The target is ribosome-binding factor A from Pseudomonadota, and the binder is a nanobody.

Target sequence (possibly a single domain of the protein): MTRSRKSSSQGPTQRQLRVGEEIRHILATILSRGDYSHPLLEEASVIVTEVRISPDLKHAKVFITSLGGKKMEAVVKILNEASSQLRNSLGRALTIKYTPQLQFKADTTFEEAAKIATLLHSDHVAQDLKKK

Starting nanobody, with both chains numbered straight through from their first residue: QVQLVESGGGLVQAGGSLRLSCAASGFDFEVWRMEWYRQAPGKEREGVALIRPAGHGTRYADSVKGRFTISRDNAKNTVYLQMNSLKPEDTAVYYCNVDVLDDDGEEYNYWGQGTQVTVSA

Backbone model:
């Protein structure tokens, strides 16, 4: 007898998927409101694209991007420096007892070509992050 | 142990279509983002498409938007790449990729062997 759940079943990993999505939503809200007083975070349009959470729910990798793609390394550094404060804010909203430790990472897999094409139409010298 | 096995590559004429498959085993497939990359001869490996778990969306490289579609079947532990309107510049070895996170917060990256796609004029 199959359950009423769809065939894309969440199985024994349903909690992991739910907590990951809950964290993504809460962090997106926290960052969009500018609750942290850092000029770069307020100026960058930081987007939380994905949260990967460990099976025991104690570690979360938070993937982010910014509009235009500039200053990603600086934004990631600032977010990681603020991870304790962000974790505290997350813990107040999260429904599980243990709030995972946060590590922020840039989500740059597919944005580089589009950013380069956009920048080539500006009067800027097109040499952004190529020196790396 | 984690295994990713790509299939479905081949030779196709420009304008044609292919469907790639990546069969996954050895990890909890449904909780992780799955990705396709490609590498043309003499070029760096580049991201093509990704699909997040639980219907949380997809993303595509600009060069393939509107032509390629990524999908997944959690019951078969398989991710797919439907490639339409193929161009000679799509010629590459296509790789499946996953990053998994363990209980210590460590990431482990896995690649398949790749499947060759060749698009002729």
């Amino acid at each position: 007898m199959t359950r009423s759940r769809k065939s894309s079943s969440q199985g024994p990993t349903q909690r992991q998927l739910r907590v990951g999505e809950e964290i993504r939503h809460i962090l997106a809200t926290i960052l969009s409101r500018g609750d942290y007083s850092h000029p770069l975070l307020e100026e960058a349009s930081v987007i939380v694209t994905e949260v990967r959470i460990s099976p025991d729910l104690k570690h979360a990798k938070v993937f982010i991007t910014s509009l235009g793609g500039k200053k990603m390394e600086a934004v990631v550094k600032i977010l990681n420096e603020a991870s304790s404060q962000l974790r505290n804010s997350l813990g107040r909203a999260l429904t599980i007892k243990y709030t995972p430790q946060l590590q922020f990472k840039a989500d740059t897999t597919f944005e580089e070509a589009a950013k380069i094409a956009t920048l080539l139409h500006s009067d800027h010298v097109a040499q952004d992050l190529k020196k790396k | 142990q984690v295994q990713l096995v790509e299939s479905g590559g081949g030779l196709v004429q420009a304008g044609g279509s292919l469907r790639l498959s990546c069969a996954a085993s050895g990890f909890d497939f449904e909780v992780w983002r799955m990705e396709w990359y490609r590498q043309a001869p003499g070029k760096e490996r580049e991201g093509v498409a990704l699909i997040r778990p639980a219907g949380h969306g997809t993303r595509y490289a600009d060069s393939v938007k509107g032509r390629f579609t990524i999908s997944r079947d959690n019951a078969k532990n398989t991710v797919y790449l439907q490639m339409n309107s193929l161009k000679p510049e799509d010629t590459a070895v296509y790789y499946c990729n996953v990053d998994v996170l363990d209980d210590d917060g460590e990431e482990y990256n896995y690649w398949g062997q790749g499947t060759q796609v060749t698009v002729s004029a």

Everything below, from the shapes of the complexes to how well each variant binds, was computed from models and not measured in a lab.

Round 1 paired two changes, P53Y in CDR2 and L101W in CDR3. In the starting design, the binder's P53 sat against L17 on a target helix, while its L101 nestled among the target's R52, I53, S54 and K61. Honestly, the P53Y + L101W mutant looked like a step backward in the predictions, so the starting design stayed the baseline. The model couldn't place either new side chain reliably, so there are no new contacts to read. Both swaps put a bulky aromatic where something smaller had fitted, which may be the trouble, but the pair alone can't say which one did the damage.

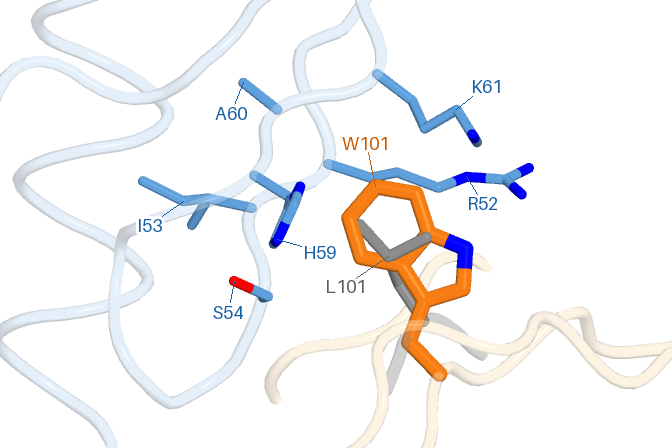
L101W from round 1, laid onto the earlier design's pose: old side chain gray, new one orange, and target residues R52, I53, S54, H59, A60 and K61 blue. Dashes in these pictures mark polar contacts in a single prediction; the text follows the consensus of the predictions, so the two can differ.

Round 2 tried L101W on its own, with P53 left in place. The leucine being replaced was the same one, resting on the target's R52, I53, S54 and K61. Basically, L101W pushed predicted binding downward, and the baseline didn't move. Again there was no trustworthy placement for the tryptophan. The likely reason is size: tryptophan is much larger than leucine and may not fit the same spot. This also shows that L101W was enough by itself to hurt, while P53Y remains unjudged.

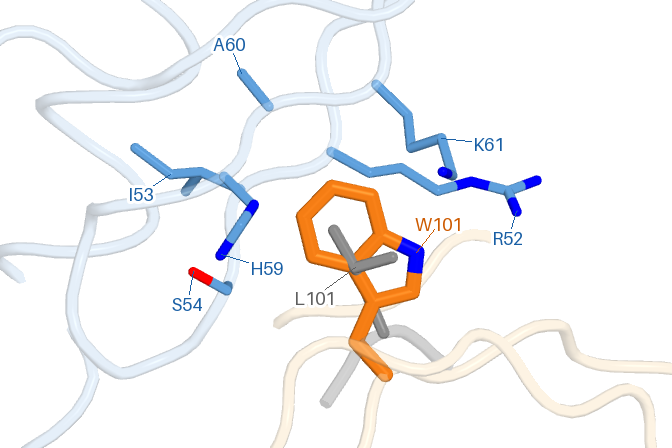
L101W alone, laid onto the earlier design's pose, with target residues R52, I53, S54, H59, A60 and K61.

Round 3 moved to CDR1 with V31Q. The binder's V31 lay against T13 and Q16 on a target helix. The binder bearing V31Q underperformed the baseline in the predictions and was dropped. The glutamine's position couldn't be modeled with confidence. My inference is that this spot prefers a compact, greasy side chain, and glutamine is both longer and polar.

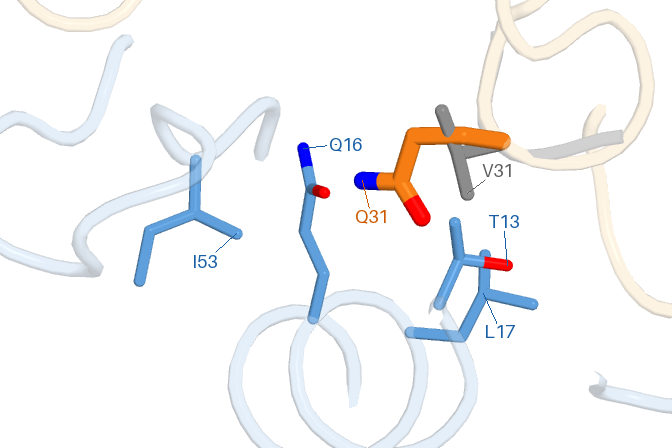
V31Q, laid onto the earlier design's pose, with target residues T13, Q16, L17 and I53.

Round 4 combined V31F in CDR1 with V48R in the framework. V31 had its contacts with the target's T13 and Q16, and V48 only grazed the target's F110. What happened to predicted binding with V31F + V48R was that it went down, so the baseline held. Neither new residue got a dependable position. Phenylalanine keeps the greasy character but is bulkier than valine, and arginine brings both length and charge to a spot that had neither. Either could be at fault, and this round doesn't separate them.

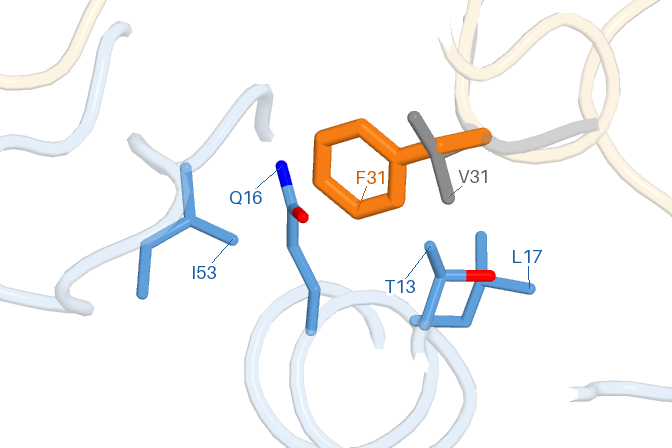
V31F, laid onto the earlier design's pose, with target residues T13, Q16, L17 and I53.

Round 5 was A49V, a small framework change. The binder's A49 made only slight contact with the target's F110. One would expect the A49V variant, compared with the baseline, to bind the target just as tightly, so it wasn't carried forward. The valine also made only slight contact with F110, though the modeled pose moved somewhat. A little extra greasy bulk at the edge of the contact apparently bought nothing.

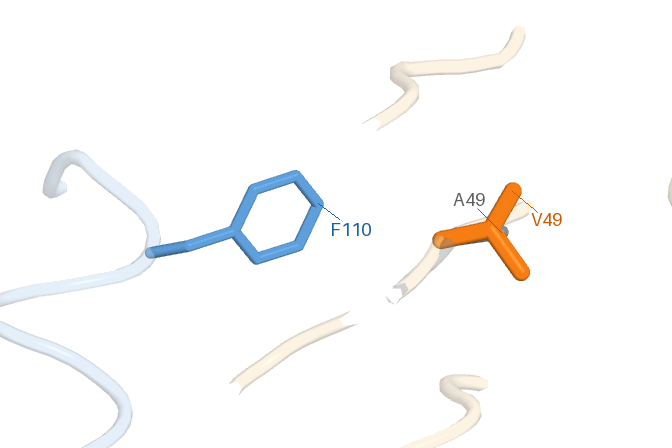
A49V, with the old binder laid onto the new pose and target residue F110 shown.

Round 6 was D103N in CDR3. The binder's D103 sat on the target's P55 and D56, and its side chain hydrogen-bonded to the backbone of D56. It also put one negative charge close to another, the side chain of D56. Honestly, the D103N mutant looked like an improvement in the predictions, and it became the new baseline. N103 kept the contacts with P55 and D56 and the hydrogen bond to D56's backbone, and its own backbone picked up a hydrogen bond to the target's H59. The pose shifted too, so the cause isn't airtight, but the likely gain is that asparagine is about the same size as aspartate without the charge that D56 would repel.

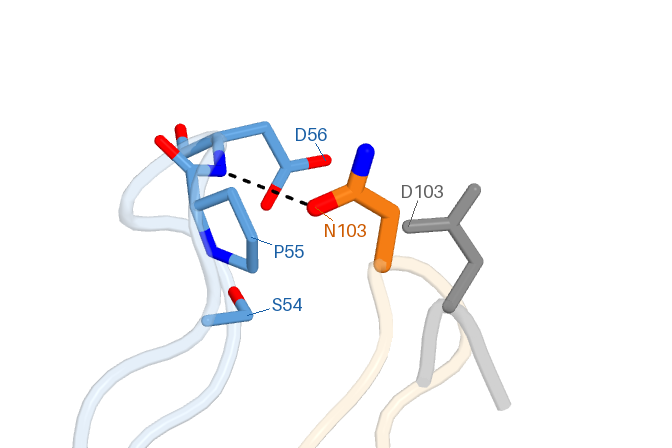
D103N, with target residues S54, P55 and D56.

Round 7 built on that with G105Y + E107Q, both in CDR3. The binder's G105 used its backbone to hydrogen-bond to the target's K61. Its E107 formed salt bridges with the target's R52 and K105 and lay against K61. Basically, G105Y + E107Q pushed predicted binding downward, and by a lot, so the baseline stayed put. Neither new side chain could be placed reliably. Tyrosine is far bigger than glycine, and glutamine gives up the negative charge that paired with R52 and K105. Both are plausible culprits, and the pair doesn't tell them apart.

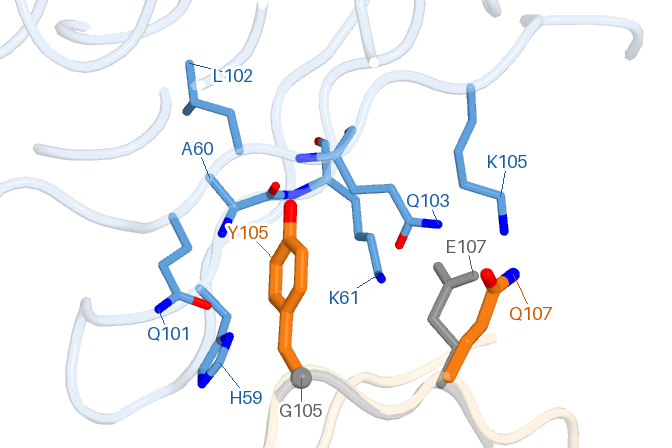
G105Y and E107Q, laid onto the earlier design's pose, with target residues H59, A60, K61, Q101, L102, Q103 and K105.

Round 8 was D99E in CDR3. The binder's D99 formed a salt bridge with the target's R52. The binder bearing D99E performed like the baseline in the predictions, so it wasn't kept. E99 held the same salt bridge, which fits with the two acids carrying the same charge. Over in CDR1, the binder's D28 gained a hydrogen bond to the target's T13 while E30 lost its own, so one contact stood in for the other.

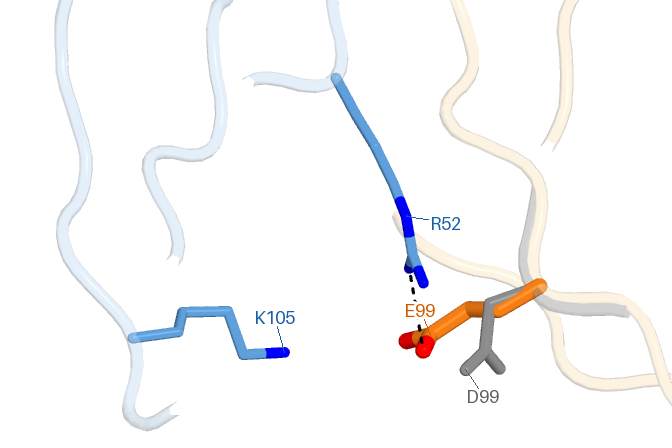
D99E, with the old binder laid onto the new pose and target residues R52 and K105.

Round 9 was A54G in CDR2. The binder's A54 just brushed the target's L17. What happened to predicted binding with A54G was that it stayed put, and the baseline carried on unchanged. G54 brushed L17 in the same slight way, with some shift in the pose. There was little contact to lose, so trimming a methyl group probably cost little.

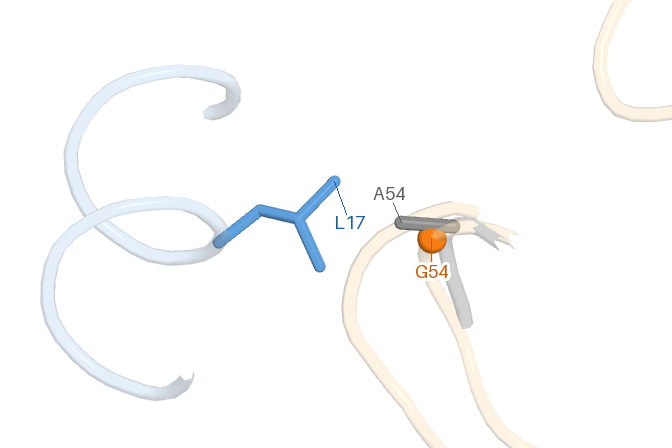
A54G, with the old binder laid onto the new pose and target residue L17.

Round 10 was D104Y in CDR3. The binder's D104 had only marginal contact with the target's H59. One would expect the D104Y variant, compared with the baseline, to bind the target just as tightly, and it was set aside. Y104's contact with H59 was equally marginal. An added aromatic ring probably can't help much if it doesn't settle against anything.

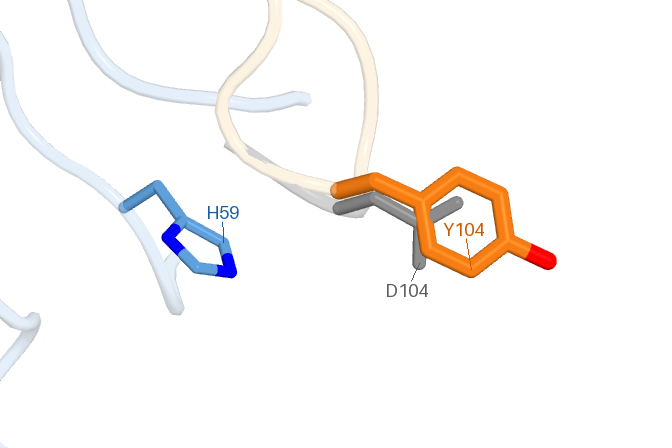
D104Y, with target residue H59.

Round 11 paired V31N in CDR1 with L101V in CDR3. In the current baseline, the binder's V31 touched the target's T13, Q16 and L17, and L101 sat on I53, S54 and K61. Honestly, the V31N + L101V mutant looked like a big step backward in the predictions, and the baseline survived. Neither replacement had a reliable modeled position. Asparagine is polar where valine was greasy, and valine is smaller than leucine, so both swaps probably weakened greasy contacts. How much each contributed is unknown.

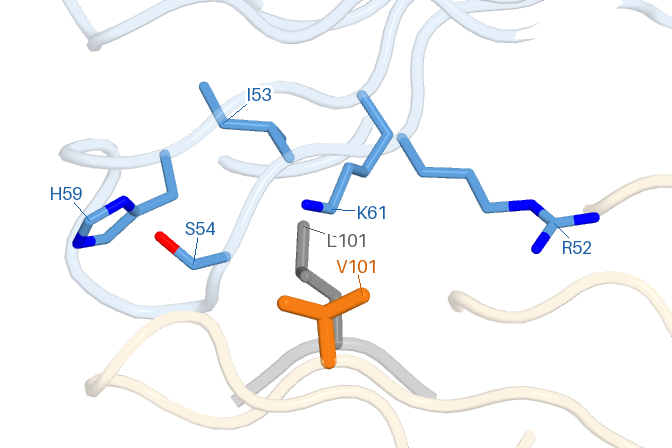
L101V from round 11, laid onto the earlier design's pose, with target residues R52, I53, S54, H59 and K61.

Round 12 tested G105Y by itself. The binder's G105 still had its backbone hydrogen bond to the target's K61. Basically, G105Y pushed predicted binding sharply downward, so glycine stayed in the baseline. The tyrosine couldn't be placed with any confidence. Glycine has no side chain to accommodate, and a large ring there probably doesn't fit. So G105Y was enough to cause a large predicted loss without E107Q, whose own effect is still unknown.

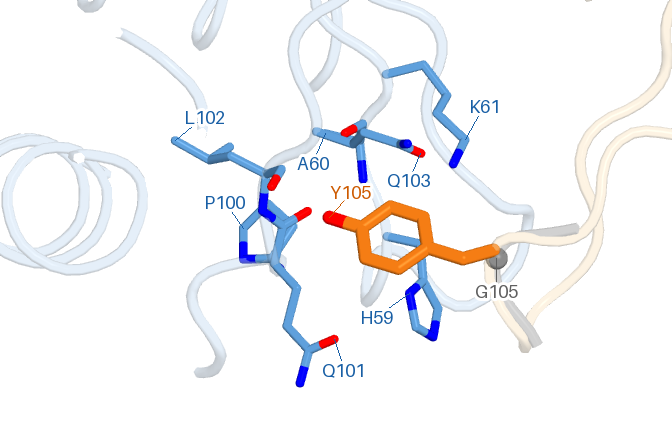
G105Y alone, laid onto the earlier design's pose, with target residues H59, A60, K61, P100, Q101, L102 and Q103.

Round 13 paired V48I in the framework with L101V in CDR3. The binder's V48 had only a light touch on the target's F110, and L101 lay on I53, S54 and K61. The binder bearing V48I + L101V underperformed the baseline by a wide margin in the predictions, so neither change was kept. No reliable new contacts came out of the model. L101V trims a side chain that was in real contact, which makes it the likelier problem, but V48I was never tried alone.

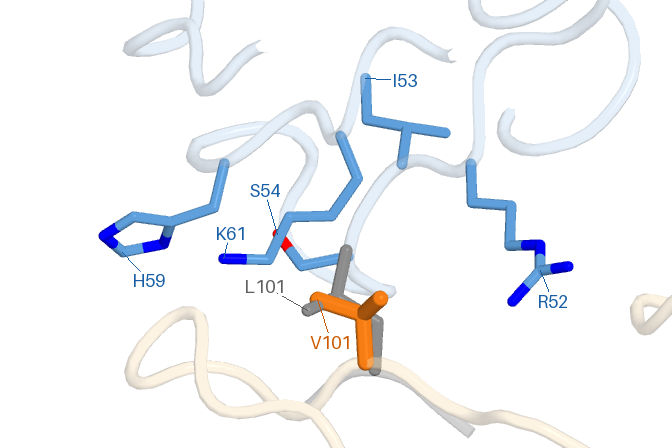
L101V from round 13, with target residues R52, I53, S54, H59 and K61.

Round 14 paired L101V with G105N, both in CDR3. L101 had the same three target neighbors, I53, S54 and K61, and G105 its backbone hydrogen bond to K61. What happened to predicted binding with L101V + G105N was that it went down a long way, and the baseline stood. Neither residue could be positioned confidently. One swap shrinks a greasy contact and the other adds a side chain where there was none, and either might explain the loss.

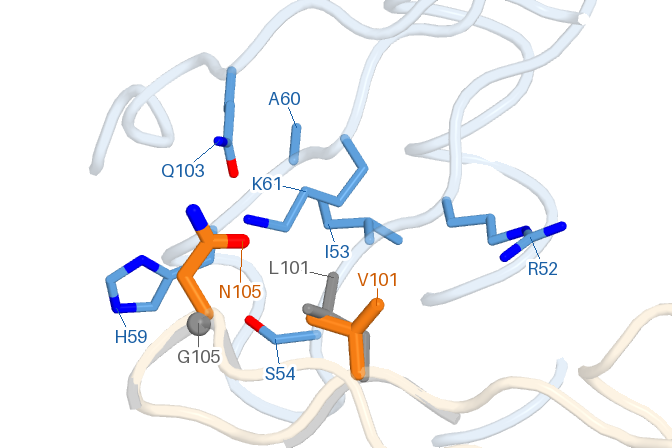
L101V and G105N, laid onto the earlier design's pose, with target residues R52, I53, S54, H59, A60, K61 and Q103.

Round 15 brought back D99E, this time with Y108H, also in CDR3. The binder's D99 had its salt bridge with the target's R52, while Y108 had no lasting contact with the target. One would expect the D99E + Y108H variant, compared with the baseline, to bind the target more tightly, and it became the new baseline. E99 kept the salt bridge, H108 still touched nothing consistently, L101 now also rested on the target's R52, and E30 lost its hydrogen bond to T13. D99E alone had made no difference on this same background, so the gain depends on Y108H, alone or in combination. The contacts don't really explain how.

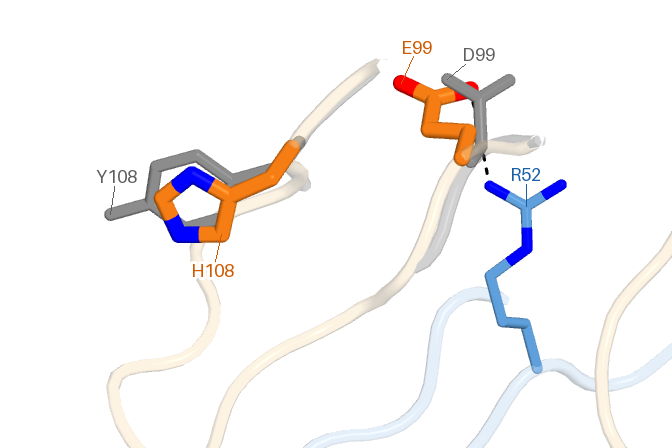
D99E and Y108H, with target residue R52.

Round 16 paired D28T in CDR1 with A54G in CDR2. The binder's D28 contacted the target's T13 and hydrogen-bonded to it, and A54 brushed L17. Honestly, the D28T + A54G mutant looked like a large improvement in the predictions, and it replaced the baseline. T28 and G54 themselves made only faint contact with T13 and L17. The gains were elsewhere: the binder's E30 took up a hydrogen bond to T13, and the binder's R52 formed a salt bridge with the target's E21, despite sitting near the like-charged R24. Losing D28's charge may have let E30 take over at T13. A54G had been neutral alone on an earlier baseline, which hints at D28T or the combination, but doesn't prove it.

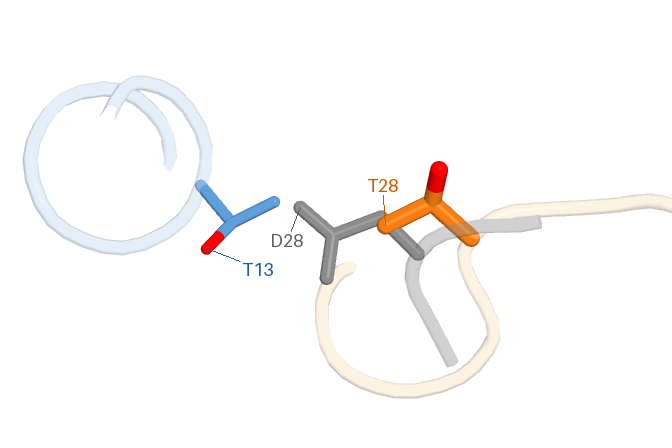
D28T, with target residue T13.

That left the round 16 binder as the best of the lot, predicted to bind far more tightly than the starting design. It carries D28T, A54G, D99E, D103N and Y108H: QVQLVESGGGLVQAGGSLRLSCAASGFTFEVWRMEWYRQAPGKEREGVALIRPGGHGTRYADSVKGRFTISRDNAKNTVYLQMNSLKPEDTAVYYCNVEVLDNDGEEHNYWGQGTQVTVSA

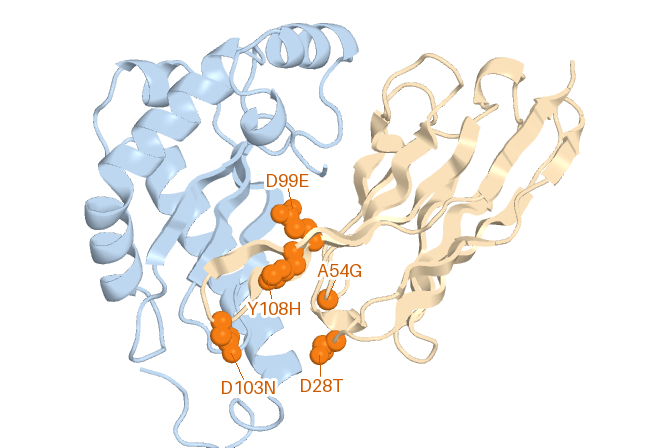
The whole final complex, with the target pale blue, the binder pale orange, and the side chains that differ from the start shown as orange spheres.

So what does this target seem to want? The predictions favor keeping leucine at 101, against the target's R52, I53, S54, H59 and K61. Tryptophan hurt on its own, and valine was in three bad pairs, though never tested alone. Position 31 seems to want a compact, greasy residue against T13, Q16 and L17: glutamine hurt alone, while phenylalanine and asparagine failed only in company. Keep glycine at 105, since tyrosine alone was badly unfavorable and asparagine lost as part of a pair.

Charge matters too. The target's R52 and K105 suit acids at 99 and 107, and aspartate and glutamate did equally well at 99. The case for E107 rests on its contacts, because its only replacement came alongside G105Y. Next to the target's D56, avoid a negative charge: the neutral, similarly sized asparagine at 103 was predicted to be better. The binder's R52 is worth keeping for its salt bridges to E21 and E50, though it was never varied. Positions 49, 54 and 104 tolerated the single changes tried, so they look like poor places to hunt for big gains. Threonine at 28 and histidine at 108 are worth keeping, with the caveat that each arrived with a partner.